Tuning a minibinder against the copper resistance protein CopC

The target is CopC from Neokomagataea: MRTKIAILAASFVALSAAPSVQAHAKLLTETPAINASGTAPAQITLNFSEKLVPAFSRVMLKMVSMPGMDMPTPQDVTVKSSVSADGKSLVAVPAEALDAGKYVVEYRAVSVDTHTVKGTYMFTVQ

The starting binder has 64 residues: GIEVFTNDEEISYLVDKYEDELIEDPGYYLPNSDIPLHAIADTDEGILYLFMNEDGEAVALLIR

The predicted pose of the binder on its target:
Amino acid sequence: MRTKIAILAASFVALSAAPSVQAHAKLLTETPAINASGTAPAQITLNFSEKLVPAFSRVMLKMVSMPGMDMPTPQDVTVKSSVSADGKSLVAVPAEALDAGKYVVEYRAVSVDTHTVKGTYMFTVQ
Amino acid sequence: GIEVFTNDEEISYLVDKYEDELIEDPGYYLPNSDIPLHAIADTDEGILYLFMNEDGEAVALLIR
């Protein structure tokens, strides 16, 4: 019986620390735009440069202030997050119309190339 | 045992549940395979492996 030693997978490959030149999804456009102020959107859309993996990608929304009141803690806003039919957009649809206030969008986008891009930005509903 | 998840809603639930335990892009492969892992987590329910199949679709394995 031969011993199959794996050995050294550990061989560490420290030597093989090949630099990763990775093609990541880039956020191309978003609606509402970063730091925009305007009427309540019916949905939030983030368009990316590459196709996304739906199960690994999502958008979250939090409210950080209302007119006349900053929230002591950001409040989760219920949204349904999905990836568009062409695979390149994350869409978040609020369960209820958004009240006036300042919101943070938090996103995780995983491209079909397996790499993750995360980010946050804000917009305001008047 | 081994549980296999191919439904996007179930996989998304696992990703959200174990977000803090997931190590993304770990540089590892699925055991006995040359399929690269998207992420791996050591959870109280077992080791969770996230990857994509040949068609680019998400798969999760939970091995206890």

The site centers on a short target helix carrying A55 and F56, with the nonpolar V53, V110 and V112 nearby. The target also offers hydrogen bonds at T114 and T116, and positive charges at K51, R58, R108 and K118. The binder surrounds target F56 with I11 and V15 from its first helix and H38, L50, M52 and A58 from its strands. All structures and outcomes here are computed predictions, with no experimental check.

Binder loop residue D25 only grazes target H115. What does D25E do? Predicted affinity stays about the same, so the starting design remains the running best. The longer glutamate rests against target H115 and hydrogen bonds to it and to the T116 backbone, but the binder shifts position, and the new contacts bring no net gain.

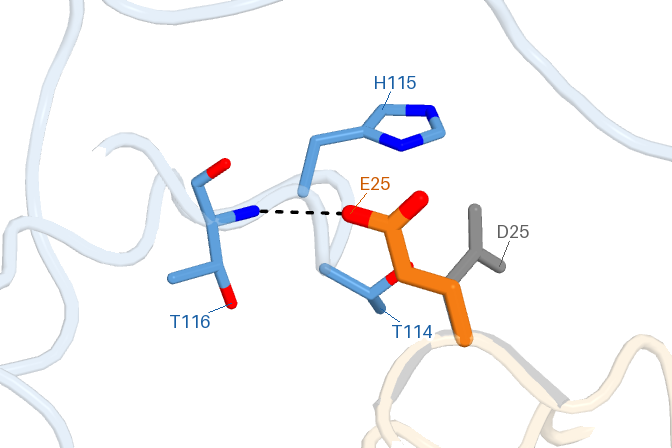
D25E is shown near target T114, H115 and T116, with the old side chain gray, the new one orange and target residues blue. Throughout, dashed lines are the polar contacts of just the one model drawn; the description keeps to bonds found in a majority of the models.

Y29, in a binder loop, has no lasting contact with the target. How does Y29R fare? The mutant performs about as well as the running best in silico and is not kept. Although the binder moves, arginine finds no steady partner either, which probably explains the indifference.

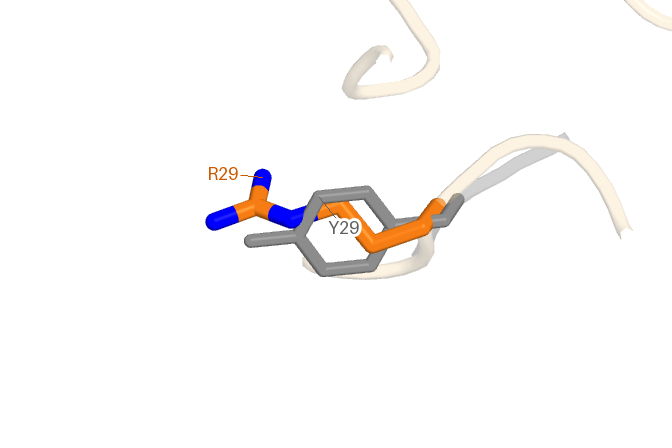
Y29R is shown with no target residue close enough to draw.

Binder strand residue M52 lies against target V53 and F56, while the binder's E54, in a loop, and E57, in a strand, make no steady contact. What follows from M52H, E54D and E57K together? The trio is predicted to strengthen binding and becomes the running best. Histidine keeps methionine's partners, reaches target V112 and T114, and hydrogen bonds to T114. Binder D54 brushes target V112, binder K57 stays unengaged, and binder D16 stops packing against target R58. A ring with polar nitrogens plausibly suits this border between nonpolar residues and a threonine, though the credit belongs to the group.

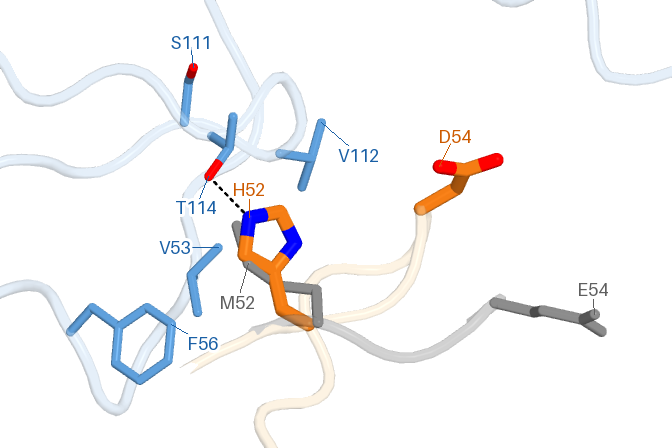
M52H and E54D are shown with target V53, F56, V112 and T114.

On the binder, helix residue D16 forms a salt bridge with target R58, and strand residue L50 presses on target F56. What happens with D16N and L50N? Predicted affinity decreases sharply, and the mutant cannot be placed reliably on the target. One asparagine removes a charge and the other puts a polar amide beside an aromatic ring, so either could be responsible.

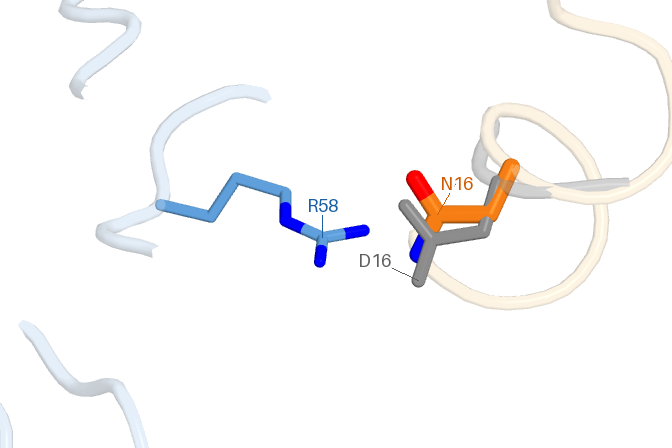
D16N is overlaid on the earlier design's pose beside target R58.

Binder strand residue I47 has no steady partner on the target. What is the effect of I47E? This mutant outperforms the running best in silico and replaces it. The glutamate makes no steady contact either, and binder E24 loses its salt bridge to target K118, so the contacts do not explain the gain.

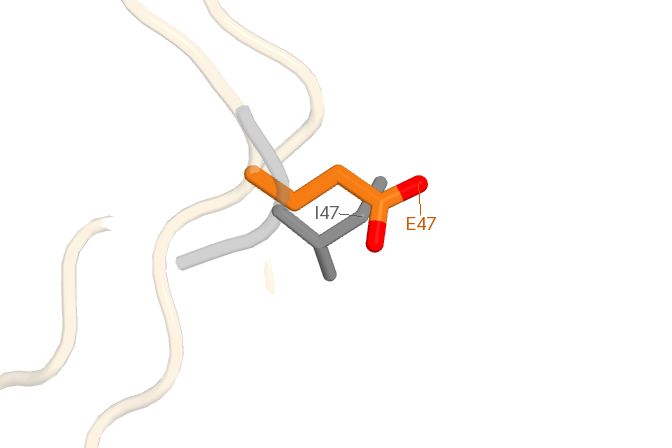
I47E is shown with no target residue within drawing range.

P36, on the binder's second strand, also lacks a lasting target contact. How does P36D compare? Predicted binding is essentially unchanged, and proline stays. The aspartate skims target V112 and T114, and the binder settles differently, with its E47 forming a salt bridge to target R2. These additions apparently amount to little overall.

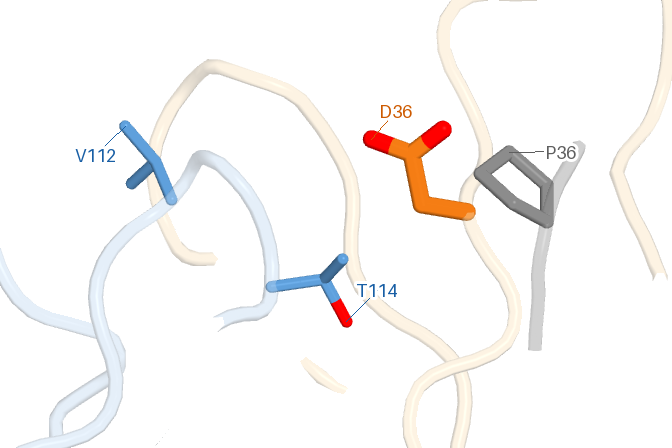
P36D is shown beside target V112 and T114.

In the running best, S12 on the binder helix hydrogen bonds to the backbone of target A55. Binder D16 pairs with target R58 and R108, and binder loop residue E24 lies against target T116 and hydrogen bonds to it. What comes of S12T, D16Y and E24R? They are predicted to weaken binding greatly, and no dependable bound arrangement emerges. Removing two acids and adding an arginine near a positive patch is a likely cause, although threonine's extra methyl group may also crowd the helix contact.

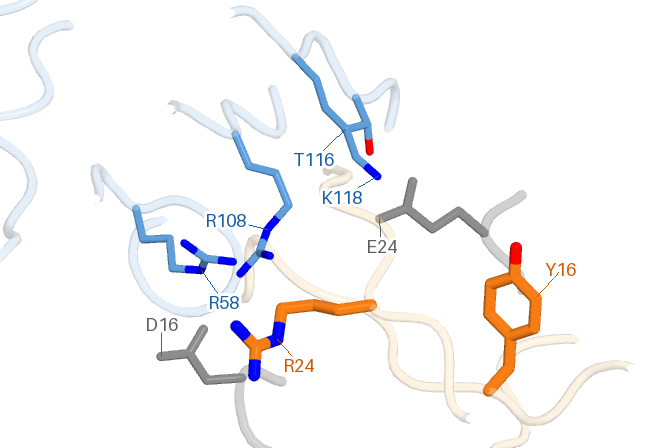
E24R and D16Y are overlaid on the earlier pose with target R58, R108, T116 and K118.

Suppose the same helix residues, S12 at the backbone of target A55 and D16 at the target's arginines, both become aromatic. How do S12Y and D16W perform? The mutant underperforms by a wide margin in silico. Its position on the target is uncertain, but the large rings probably fit poorly where short side chains sat, and tryptophan cannot replace the salt bridges.

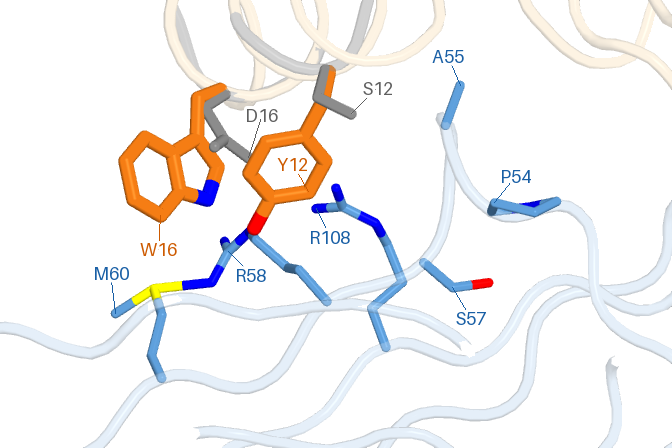
S12Y and D16W are overlaid on the earlier pose near target P54, A55, R58 and R108.

Binder H52 touches target V53, F56, V112 and T114, binder D54 grazes target V112, and binder E47 has no steady partner. What if E47I, H52M and D54E restore the starting residues? Predicted affinity decreases steeply. Methionine still meets target V53, V112 and T114, but loses F56 and the hydrogen bond to T114. Hydrogen bonds from binder E24, H38 and D55 to target T116, T114 and K51, respectively, also go, although E24 regains its bridge to target K118. This suggests that the three replaced residues together support a wider polar network.

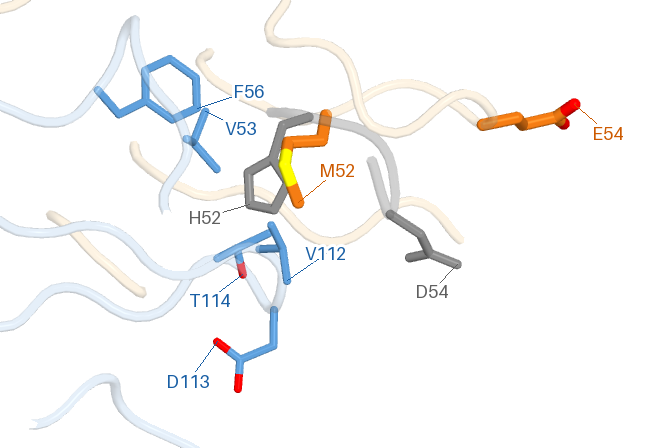
H52M and D54E are shown with target V53, F56, V112 and T114.

In the binder's strands, P36 makes no steady contact and F51 only brushes target F56. What do P36R and F51I do? The pair is predicted to boost binding substantially, and this mutant becomes the running best. Arginine lightly touches target V112 and T114, isoleucine remains at the fringe of target F56, and binder E24 no longer packs against target T116. Such small changes in contact leave the large gain unexplained.

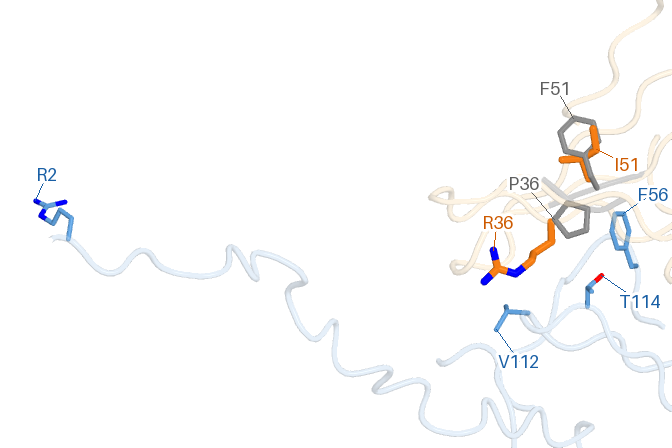
P36R and F51I are shown with target R2, F56, V112 and T114.

Binder R36 now sits at the edge of target V112 and T114. How does R36E fare? It underperforms in silico, so arginine stays. Glutamate makes the same faint contacts, which suggests that arginine contributes something beyond them. Since aspartate roughly matches proline here, the result may reflect the loss of arginine more than a penalty on acids.

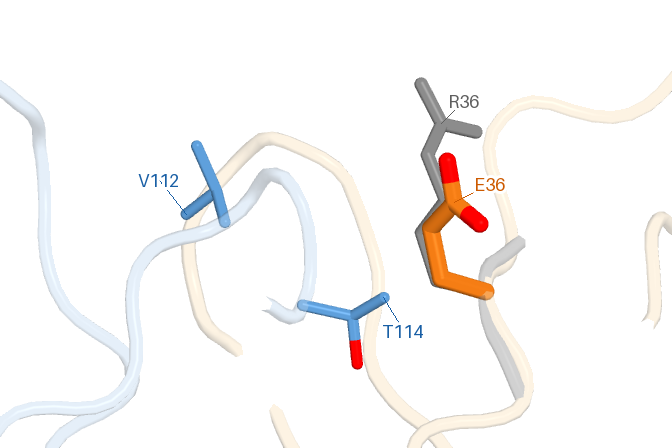
R36E is shown beside target V112 and T114.

On the binder helix, I11 nestles against target A55 and F56, and S12 bonds to the A55 backbone. Binder strand residue G56 lies just within reach of target L52, V53, P54 and V112. What results from I11V, S12V and G56S? They are predicted to diminish binding severely, leaving no trustworthy placement. A shorter nonpolar side chain, a missing hydroxyl and added bulk where glycine approaches the target could each contribute.

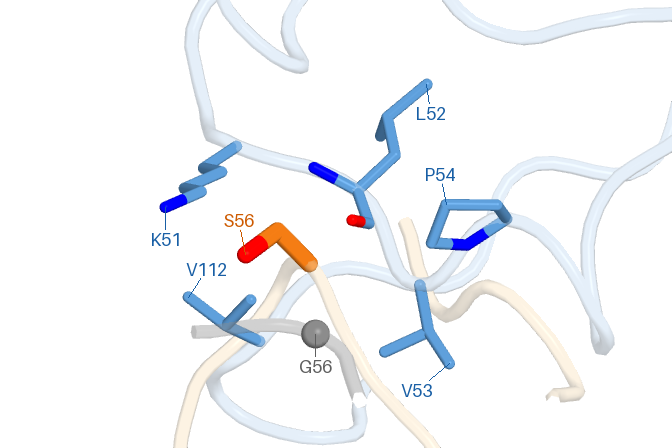
G56S is overlaid on the earlier pose near target L52, V53, P54 and V112.

What does S12F do alone, replacing the binder serine that hydrogen bonds to the backbone of target A55? Predicted affinity decreases greatly, and the binder has no well-defined position. Phenylalanine both removes the hydroxyl and adds bulk. The position probably favors a small hydrogen bond donor, which agrees with the threonine, tyrosine and valine mutants, though those carry other mutations too.

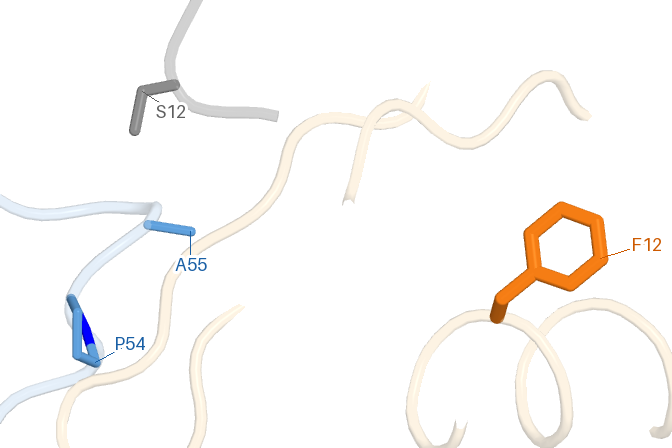
S12F is overlaid on the earlier pose beside target P54 and A55.

Binder helix residue E19 forms salt bridges with target R58, R108 and K118. Binder S12 holds the backbone of target A55, and binder strand residue L37 grazes target T114. How do S12A, E19Q and L37A turn out? The mutant falls far short of the running best in silico, with no reliable bound structure. Glutamine gives up the charge facing three basic residues, alanine at 12 lacks the hydroxyl, and trimming leucine might loosen the fold. Their effects cannot be separated.

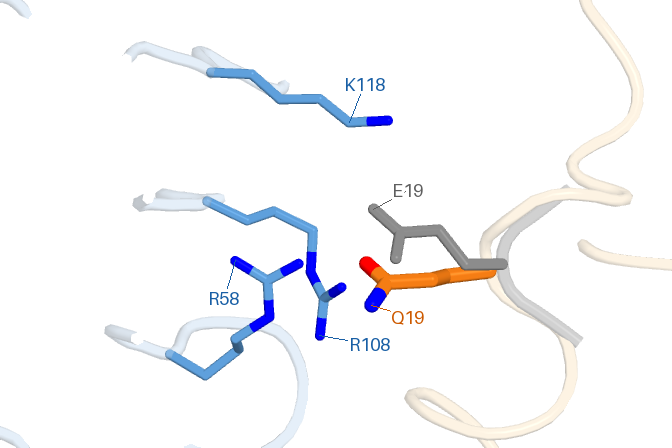
E19Q is overlaid on the earlier pose with target R58, R108 and K118.

Binder helix residue D8 rests on target A55, binder H52 spans target V53, F56, V112 and T114, and binder loop residue D55 pairs with target K51. What about D8I, H52L and D55Q? Together they are predicted to weaken binding markedly, and where the mutant would sit is unclear. Leucine cannot make histidine's hydrogen bond to target T114, and glutamine cannot form a salt bridge, so lost polar contacts are a reasonable guess.

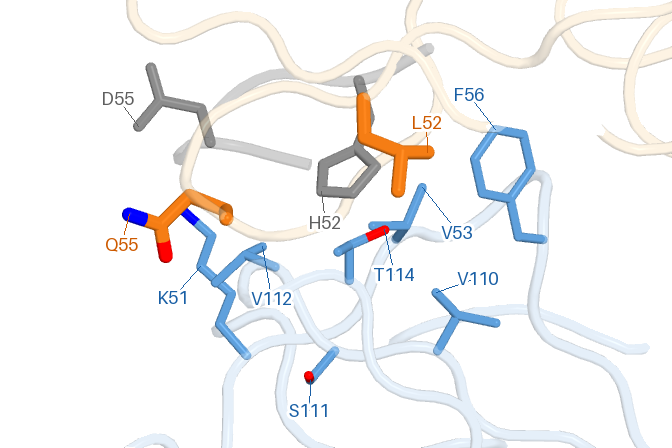
H52L and D55Q are overlaid on the earlier pose near target K51, V53, F56, V112 and T114.

Binder E19 bridges to target R58, R108 and K118, binder R36 skims target V112 and T114, and binder D55 bridges to target K51. What is the outcome of E19W, R36K and D55P? The result is a large decrease in predicted affinity. In a shifted pose, tryptophan spreads over target R58, M60, E106, Y107 and R108, hydrogen bonding to E106 and, through its backbone, to R108. The lysine and proline only brush target V112. Binder E24 takes over the bridge to target R108 from binder D16 and loses its hydrogen bond to target T116. The broad new packing apparently cannot repay the lost charge pairs, and proline may also strain the loop.

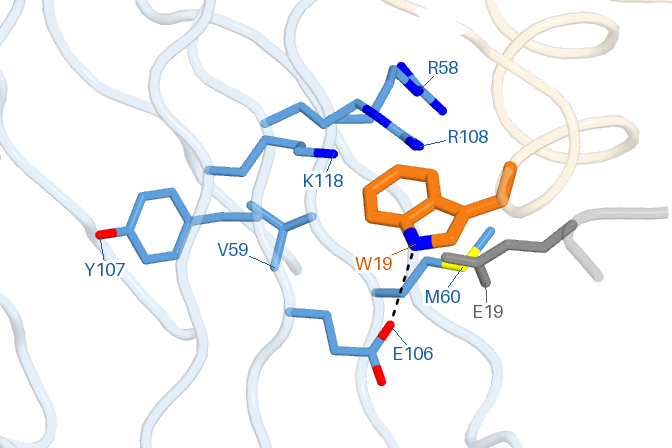
E19W is shown with target R58, M60, E106, Y107, R108 and K118.

Binder E24 hydrogen bonds to target T116 from its loop, and binder I51 lightly touches target F56 from its strand. How do E24D and I51E compare with the running best? The mutant underperforms heavily in silico. Both contacts persist as the binder shifts, and its H38 gains a hydrogen bond to target T116, so the contacts offer no clear cause. A charge at the formerly nonpolar position 51 may unsettle the binder's fold.

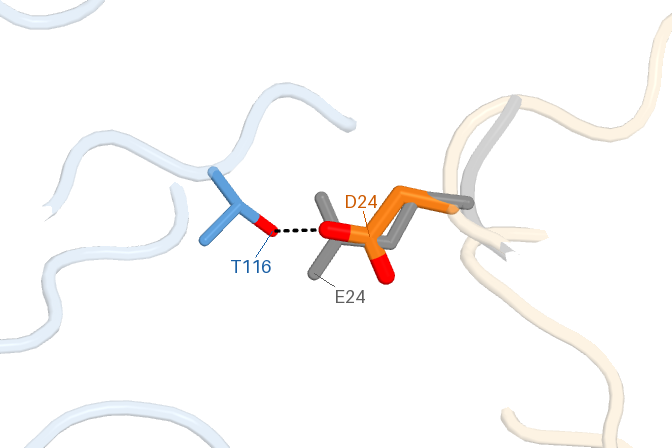
E24D is shown beside target T116.

What happens when E24L alone replaces the binder glutamate that hydrogen bonds to target T116? The mutation is predicted to diminish binding and is not kept. Leucine makes only glancing contact with the threonine and has no polar group, so the lost hydrogen bond or charge is the likely cost.

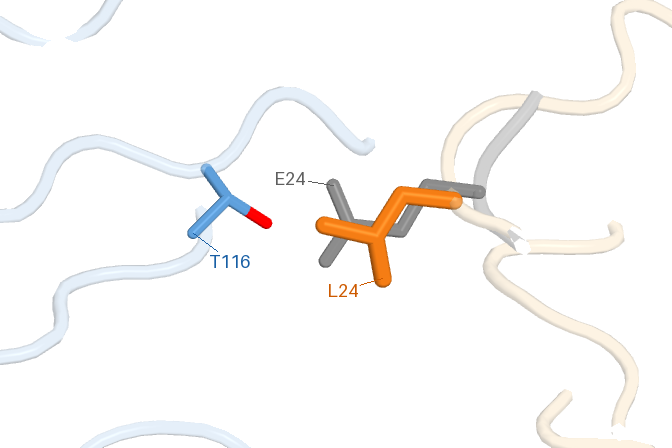
E24L is shown beside target T116.

The best design overall carries P36R, I47E, F51I, M52H, E54D and E57K, and far outperforms the start in silico: GIEVFTNDEEISYLVDKYEDELIEDPGYYLPNSDIRLHAIADTDEGELYLIHNDDGKAVALLIR

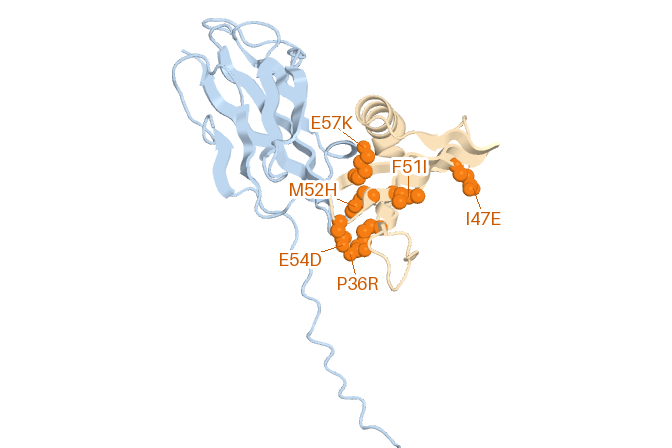
The final complex is shown with the target pale blue, the binder pale orange and the side chains that differ from the start as orange spheres.

The predictions favor a binder that encloses target F56 with nonpolar side chains at 11, 15, 50 and 58, bordered by histidines at 38 and 52 that touch the ring and hydrogen bond to target T114. They favor a small serine at binder position 12, bonded to the backbone of target A55. Acids suit the positions facing the target's positive charges, with binder D16 and E19 at target R58 and R108, E19 also at target K118, and binder D55 at target K51. Binder E24 supplies a polar partner for target T116. The binder's R36 and E47 are favored for reasons the contacts do not reveal, and its I51 is supported only in company with other mutations.

The predictions argue against bulk at binder position 12, leucine at 24 and trading the arginine at 36 for glutamate. With less certainty, because the mutations come in groups, they also argue against neutralizing the binder's salt-bridging acids, putting polar or charged side chains at 50 and 51, and replacing the histidine at 52 with a nonpolar residue.